The target is S-adenosylmethionine decarboxylase proenzyme from the Microgenomates group.

Target sequence: MKGFGLHLTLDGYGDRQDLLADSKLVREVLNSLPNLLQMRKILEPKVLWYDGGEKPEDRGVSGFVMIAESHIAIHTFSQKNFLTADIYSCKWFDAEKAIVYFKKAFGLKKIETEISQRGLQFPRT

Starting nanobody binder, numbered sequentially along its chain: QVQLQESGGGLVQAGGSLRLSCAASGTIFSRHSTGWYRQAPGKERELVASIFSDGYTLYADSVKGRFTISRDNAKNTVYLQMNSLKPEDTAVYYCAVLVLNYGRTSKATEYWGQGTQVTVSS

Predicted starting complex, target first:
Amino acid sequence: MKGFGLHLTLDGYGDRQDLLADSKLVREVLNSLPNLLQMRKILEPKVLWYDGGEKPEDRGVSGFVMIAESHIAIHTFSQKNFLTADIYSCKWFDAEKAIVYFKKAFGLKKIETEISQRGLQFPRT
Amino acid sequence: QVQLQESGGGLVQAGGSLRLSCAASGTIFSRHSTGWYRQAPGKERELVASIFSDGYTLYADSVKGRFTISRDNAKNTVYLQMNSLKPEDTAVYYCAVLVLNYGRTSKATEYWGQGTQVTVSS
Repeated sequence: MKGFGLHLTLDGYGDRQDLLADSKLVREVLNSLPNLLQMRKILEPKVLWYDGGEKPEDRGVSGFVMIAESHIAIHTFSQKNFLTADIYSCKWFDAEKAIVYFKKAFGLKKIETEISQRGLQFPRT
Repeated sequence: QVQLQESGGGLVQAGGSLRLSCAASGTIFSRHSTGWYRQAPGKERELVASIFSDGYTLYADSVKGRFTISRDNAKNTVYLQMNSLKPEDTAVYYCAVLVLNYGRTSKATEYWGQGTQVTVSS
């Protein structure tokens, strides 16, 4: 890895609104995915249902977990058949495995992803 | 260019077995994630099983314990062994490979085969 960290961003589309609205599923993913990617959690996942407030169409689940190397975050918009997520780590991780895990967990039909290396001027003497 | 070719589909009685094969035109399976997907009539395509470069596997709950994904790098082939088949397993089965390039910035690319029909009669 050339930079300081590897950043996976993922935007997923699928019609399993029951899964996208499932706070227990989001917590389960945040508990399991770090181990799958050989990352160590340093806090328990924090997961919140958001009812959308004045915009009920924005309802969904938001959650994150802190890992020793950075974080994993998930935000769902169940009425919009959409989730957005990211994984940032200062250690290399298998992003293909992460992408497939998200697809399976939420029944996603279509995914947009980007992988970037960040901190390219980080000193690695 | 990745080209994927599925084979091994057919008609089988419930309780029977089939082995699907997915051949690639290169050494792609050892470096990238490969999956089997299926699409039944009137339903959306769904993930059945995946195998990753390190050999780790994932399965849909509906096939866990009955299906096994495997890889033969010497033959550039990924397999799906399907045992204890049920009428609900009837679908077109697709092989797909997810390719990421860990460059400065890149997007995932999916390569798909043409599919092979599996029909399970009661």

Every structure and binding effect here is computed, not measured.

## Mutant 1

Q: Do p.Leu100Thr and p.Lys107Arg, both in the binder's CDR3, improve predicted binding?

A: Yes, and both carry forward. Like leucine, the smaller Thr100 packs against target Glu96 and Ile115 and hydrogen-bonds to Glu96 through its backbone, though it no longer touches target Ala95. Binder residue 107 only grazes the target either way. Threonine may suit a partly polar site, but neither swap is tested alone.

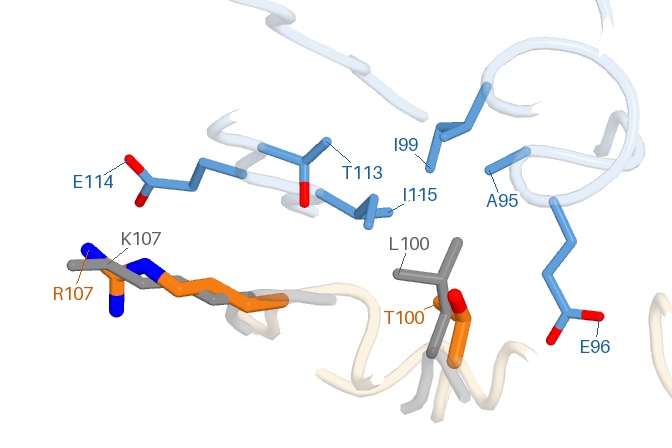
p.Leu100Thr and p.Lys107Arg near target Glu96, Thr113 and Ile115, with old side chains gray, new ones orange and target residues blue. These views use one predicted model apiece and draw its polar contacts as dashes; the text counts only contacts that most of the models share.

## Mutant 2

Q: Is the CDR2 mutant p.Ser53Arg a stronger predicted binder than the best design so far?

A: Yes, stronger, so the swap stays. Serine hydrogen-bonds to target Asp94, whereas arginine lies against both Asp94 and Trp92. Its long, positive side chain plausibly suits this acidic and aromatic loop, although no salt bridge appears.

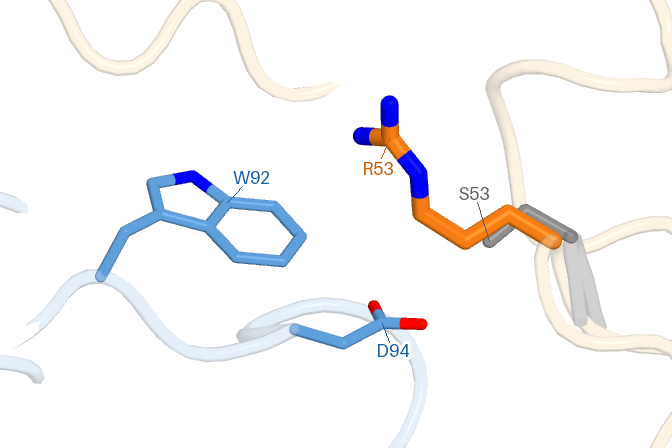
p.Ser53Arg with target Trp92 and Asp94.

## Mutant 3

Q: Is predicted binding lower or higher after p.Ser33Arg in CDR1 and p.Ala108Met in CDR3?

A: Far lower, and both are dropped. Binder Ser33 and Ala108 normally make backbone hydrogen bonds to target Glu96 and Thr113, respectively. The mutant cannot be placed reliably on the target. Either larger side chain might crowd a close backbone approach.

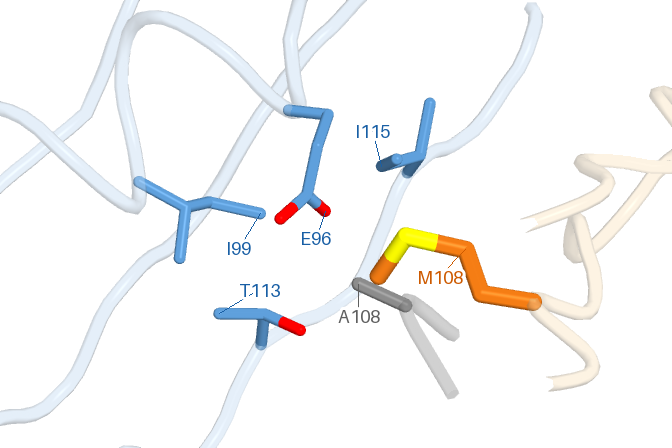
p.Ala108Met with target Glu96, Ile99, Thr113 and Ile115.

## Mutant 4

Q: What is the expected outcome of p.Ser33Arg paired with p.Gly103Thr in CDR3?

A: Probably much diminished binding, so neither is kept. Binder Gly103 only brushes target Ser116 and Gln117, and the mutant again lacks a trustworthy bound structure. The shared Arg33 is the natural suspect, perhaps too large beside target Glu96, but threonine could also restrict the loop.

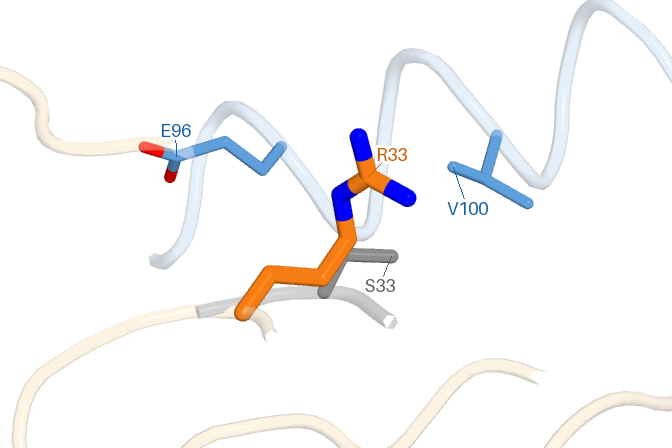
p.Ser33Arg with target Glu96 and Val100.

## Mutant 5

Q: Is the CDR3 mutant p.Thr100Lys likely to gain or lose affinity?

A: It is predicted to lose a great deal, so threonine stays. Binder Thr100 sits against target Glu96 and Ile115, and with lysine no dependable binding mode emerges. Since leucine also fits here, burying a long, charged side chain is the likely problem, despite the nearby acid.

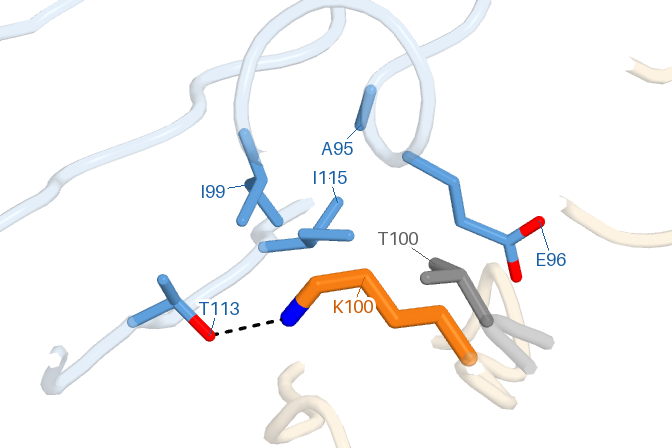
p.Thr100Lys with target Ala95, Glu96 and Ile115.

## Mutant 6

Q: Do the CDR2 swaps p.Leu58Tyr and p.Tyr59Phe improve predicted binding?

A: No, they make it worse and are set aside. Binder residue 58 rests on target Tyr101 and Lys104 before and after, while residue 59 stays at the fringe of Lys104. These unchanged contacts do not explain the loss.

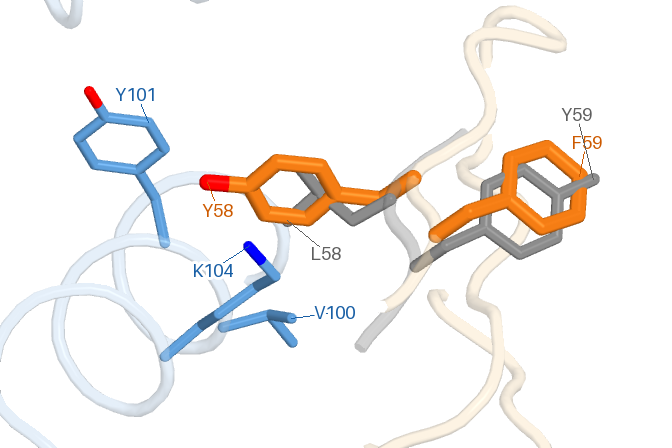
p.Leu58Tyr and p.Tyr59Phe with target Tyr101 and Lys104.

## Mutant 7

Q: Is the CDR3 mutant p.Leu98Lys a stronger predicted binder than the best design so far?

A: No, far weaker, and leucine remains. Lysine forms a salt bridge with target Glu96 but gives up leucine's packing on target Ile99. Binder His32 and Ser33 also lose their hydrogen bonds to Glu96. The new charge pair seems to disturb an already well-served glutamate, and added contacts at binder Leu58 and Ser106 do not compensate.

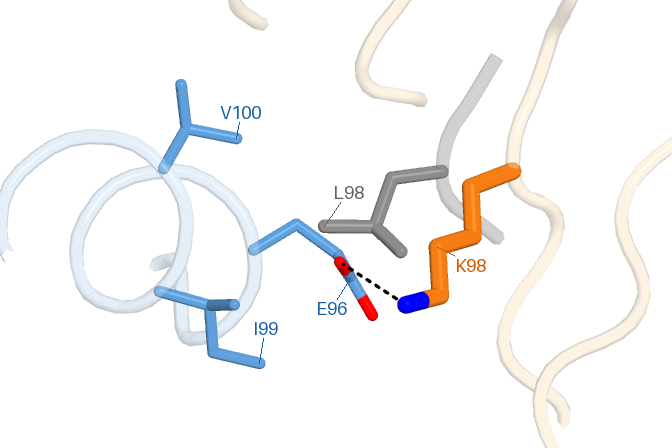
p.Leu98Lys with target Glu96 and Ile99.

## Mutant 8

Q: Is predicted binding lower or higher after p.Thr105Phe in CDR3?

A: Neither; it is essentially the same, and the swap is not adopted. Both side chains lie against target Glu114, where an aromatic ring offers no complementary charge. Binder Arg107 gains a salt bridge to Glu114 without evident net benefit.

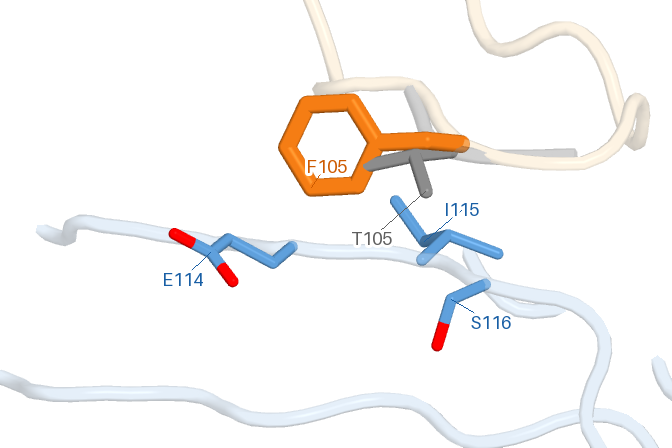
p.Thr105Phe with target Glu114, Ile115 and Ser116.

## Mutant 9

Q: What is the expected outcome of p.Leu58Asp in CDR2 with p.Leu98Phe in CDR3?

A: Probably diminished binding, so both are discarded. Binder Asp58 trades packing on target Tyr101 and Lys104 for a salt bridge to Lys104. Binder Phe98 keeps target Glu96 and Ile99 and also reaches Val100, Lys103 and Ile111. Elsewhere, binder Tyr59 gains a backbone hydrogen bond to Lys104, and binder Glu44 stops packing on target Lys109. Lost hydrophobic cover at 58 or crowding at 98 could be responsible.

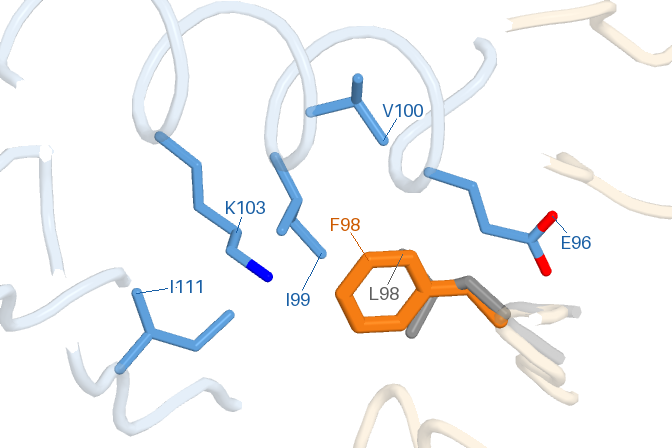
p.Leu98Phe with target Glu96, Ile99, Val100, Lys103 and Ile111.

## Mutant 10

Q: Is the mutant with p.Ser33Ala in CDR1 and p.Thr105Arg in CDR3 likely to gain or lose affinity?

A: It is predicted to gain, and becomes the best design so far. Binder Ala33 preserves serine's packing and backbone hydrogen bond with target Glu96. Binder Arg105 still lies against target Glu114 and adds a salt bridge, which neither threonine nor phenylalanine can form. That is a plausible source of the gain, though alanine may contribute.

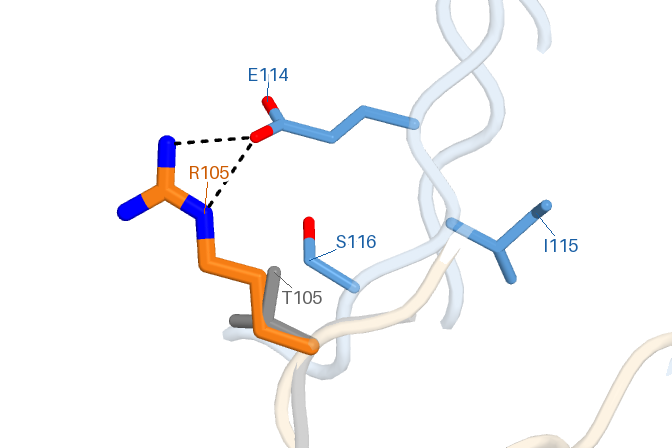
p.Thr105Arg with target Glu114, Ile115 and Ser116.

## Mutant 11

Q: Does p.Arg107Asn in CDR3 improve predicted binding?

A: No, it is roughly neutral, and arginine stays. Arginine skims target Thr113 and Ile115, while asparagine hydrogen-bonds to the Thr113 backbone. At the rim of the interface, such a bond may merely replace one to water.

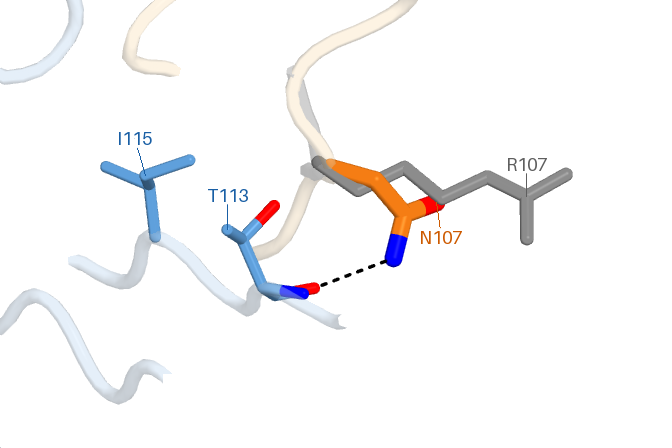
p.Arg107Asn with target Thr113 and Ile115.

## Mutant 12

Q: With p.Leu58Tyr alone in CDR2, is the mutant a stronger predicted binder than the best design so far?

A: No, weaker, so leucine is retained. Leucine packs on target Tyr101, but tyrosine rests on target Lys104 instead, and binder Asp61 loses its salt bridge to that lysine. Together with mutants 6 and 9, this suggests that position 58 prefers a compact hydrophobic side chain.

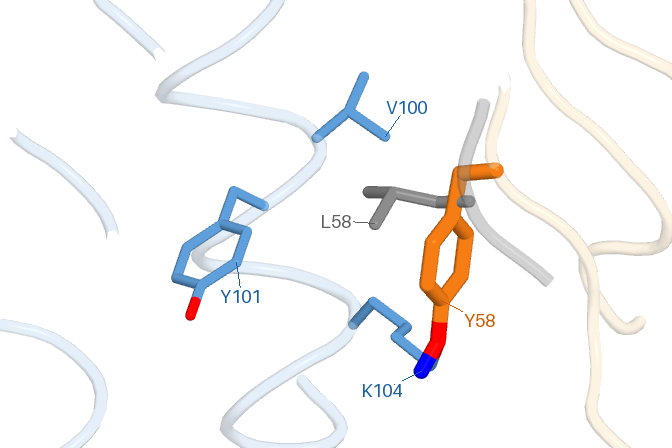
p.Leu58Tyr with target Val100, Tyr101 and Lys104.

## Mutant 13

Q: Is predicted binding lower or higher after p.Ser50Pro and p.Asp54Pro in CDR2?

A: Much lower, and neither survives. Binder Pro50 packs on target Val100, which serine hardly reaches, but Pro54 forfeits aspartate's salt bridge to target Lys97 and finds no stable partner. Binder Asp61 loses its bridge to target Lys104, and binder Thr100 loses a side-chain hydrogen bond to target Glu96. Beyond the missing charge, either proline may distort the backbone.

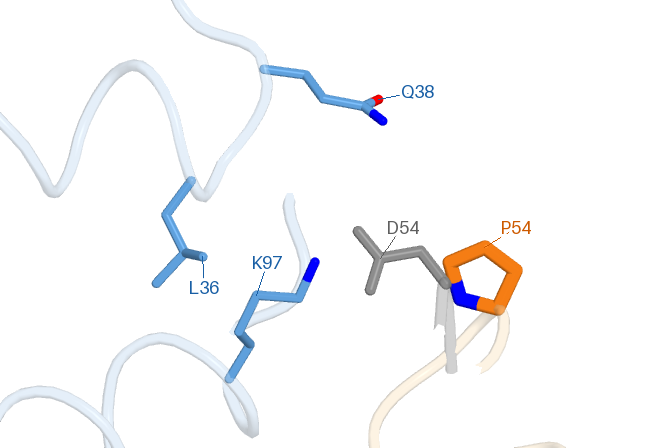
p.Asp54Pro with target Leu36, Gln38 and Lys97.

## Mutant 14

Q: What is the expected outcome of p.Thr100Ser in CDR3?

A: Probably unchanged binding, so threonine is kept. Serine retains the backbone and side-chain hydrogen bonds to target Glu96 but no longer touches target Ile115. The contact supplied by threonine's methyl group seems dispensable.

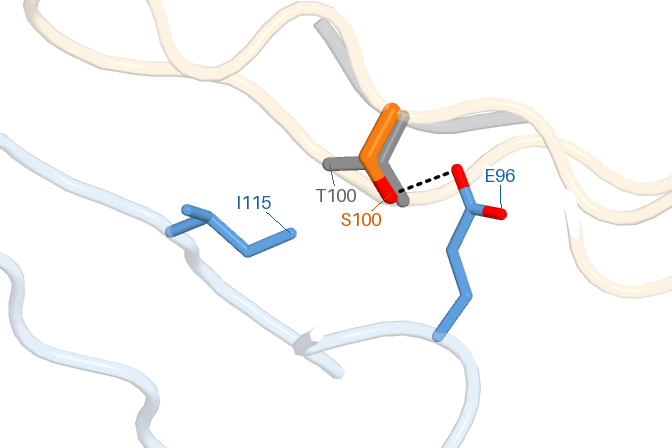
p.Thr100Ser with target Glu96 and Ile115.

## Mutant 15

Q: Is the CDR3 mutant with p.Ser106Gly and p.Arg107Met likely to gain or lose affinity?

A: It is predicted to lose, and is not carried forward. Binder Ser106 bonds to the target's Ile115 backbone through both its own backbone and its hydroxyl. Gly106 pairs with target Thr113 instead, binder Gly103 takes over Ile115, and Met107 moves onto target Glu112. Binder Arg53, Asp61 and Tyr102 lose contacts with target Asp94, Lys104 and Trp92, respectively. The loop appears to slip along the target strand, perhaps because glycine removes an anchor, though methionine may share the blame.

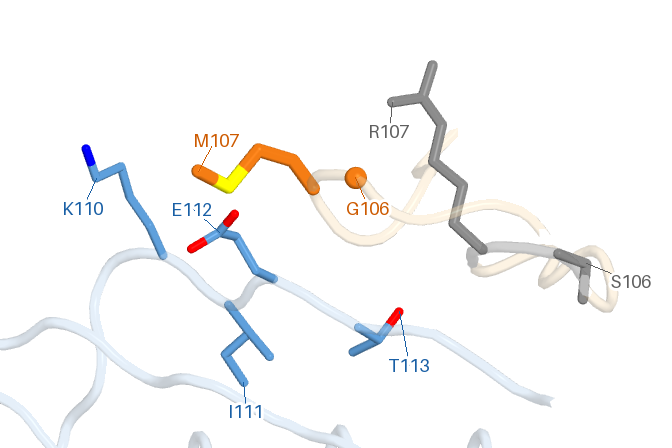
p.Ser106Gly and p.Arg107Met near target Glu112 and Thr113, with the old binder laid onto the new pose.

## Mutant 16

Q: Does p.Ala33Met in CDR1 improve predicted binding?

A: No, it makes binding worse, and alanine stays. Methionine keeps the backbone hydrogen bond to target Glu96 but packs on target Val100 instead. Binder Leu47 and Arg53 come away from target Lys104 and Asp94, respectively. Extra bulk may nudge the binder out of place, consistent with both Arg33 mutants.

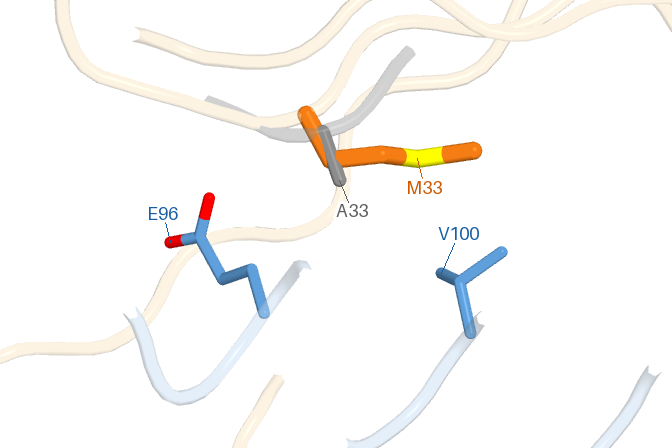
p.Ala33Met with target Glu96 and Val100.

## What this target wants

The best design overall is mutant 10, carrying p.Ser33Ala, p.Ser53Arg, p.Leu100Thr, p.Thr105Arg and p.Lys107Arg. It is predicted to bind far better than the starting nanobody, with a confidently modelled interface.

Final sequence: QVQLQESGGGLVQAGGSLRLSCAASGTIFSRHATGWYRQAPGKERELVASIFRDGYTLYADSVKGRFTISRDNAKNTVYLQMNSLKPEDTAVYYCAVLVTNYGRRSRATEYWGQGTQVTVSS

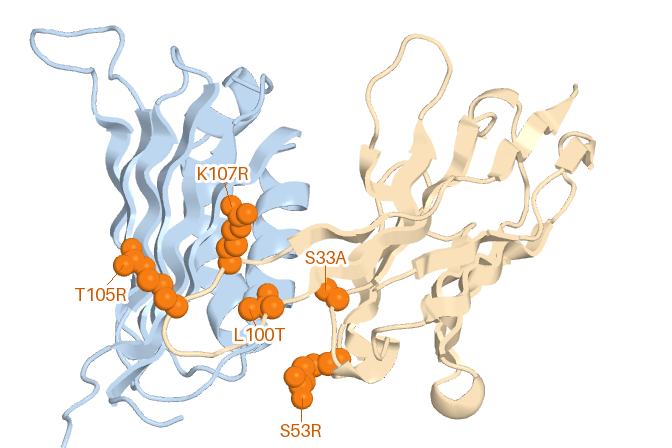
The final complex, with the target pale blue, the binder pale orange and side chains that differ from the start as orange spheres.

The modelled interface rests on a target helix and a neighboring strand. Around the helix's Glu96, the predictions favor keeping binder His32, a small residue at 33 and threonine or serine at 100. They favor leucine at binder positions 98 and 58, against target Ile99 and Tyr101. Along the strand, binder Arg104, Ser106 and Ala108 hold target Gln117, Ile115 and Thr113 by backbone hydrogen bonds. Binder Tyr102, never varied, packs among target Leu6, Trp92, Ala95 and Ile115.

Around this core, the favored design places arginine at binder 53, by target Trp92 and Asp94, and at 105, by target Glu114. Binder Asp54, Asp61 and Glu110 meet target Lys97, Lys104 and Lys103, respectively, while position 107 tolerates different polar side chains.

The predictions disfavor bulk at binder position 33, tyrosine at 58 and lysine at 98 or 100. The paired CDR2 prolines and the combination of Gly106 with Met107 are also best avoided. A new salt bridge looks most useful when it leaves existing packing and hydrogen bonds intact.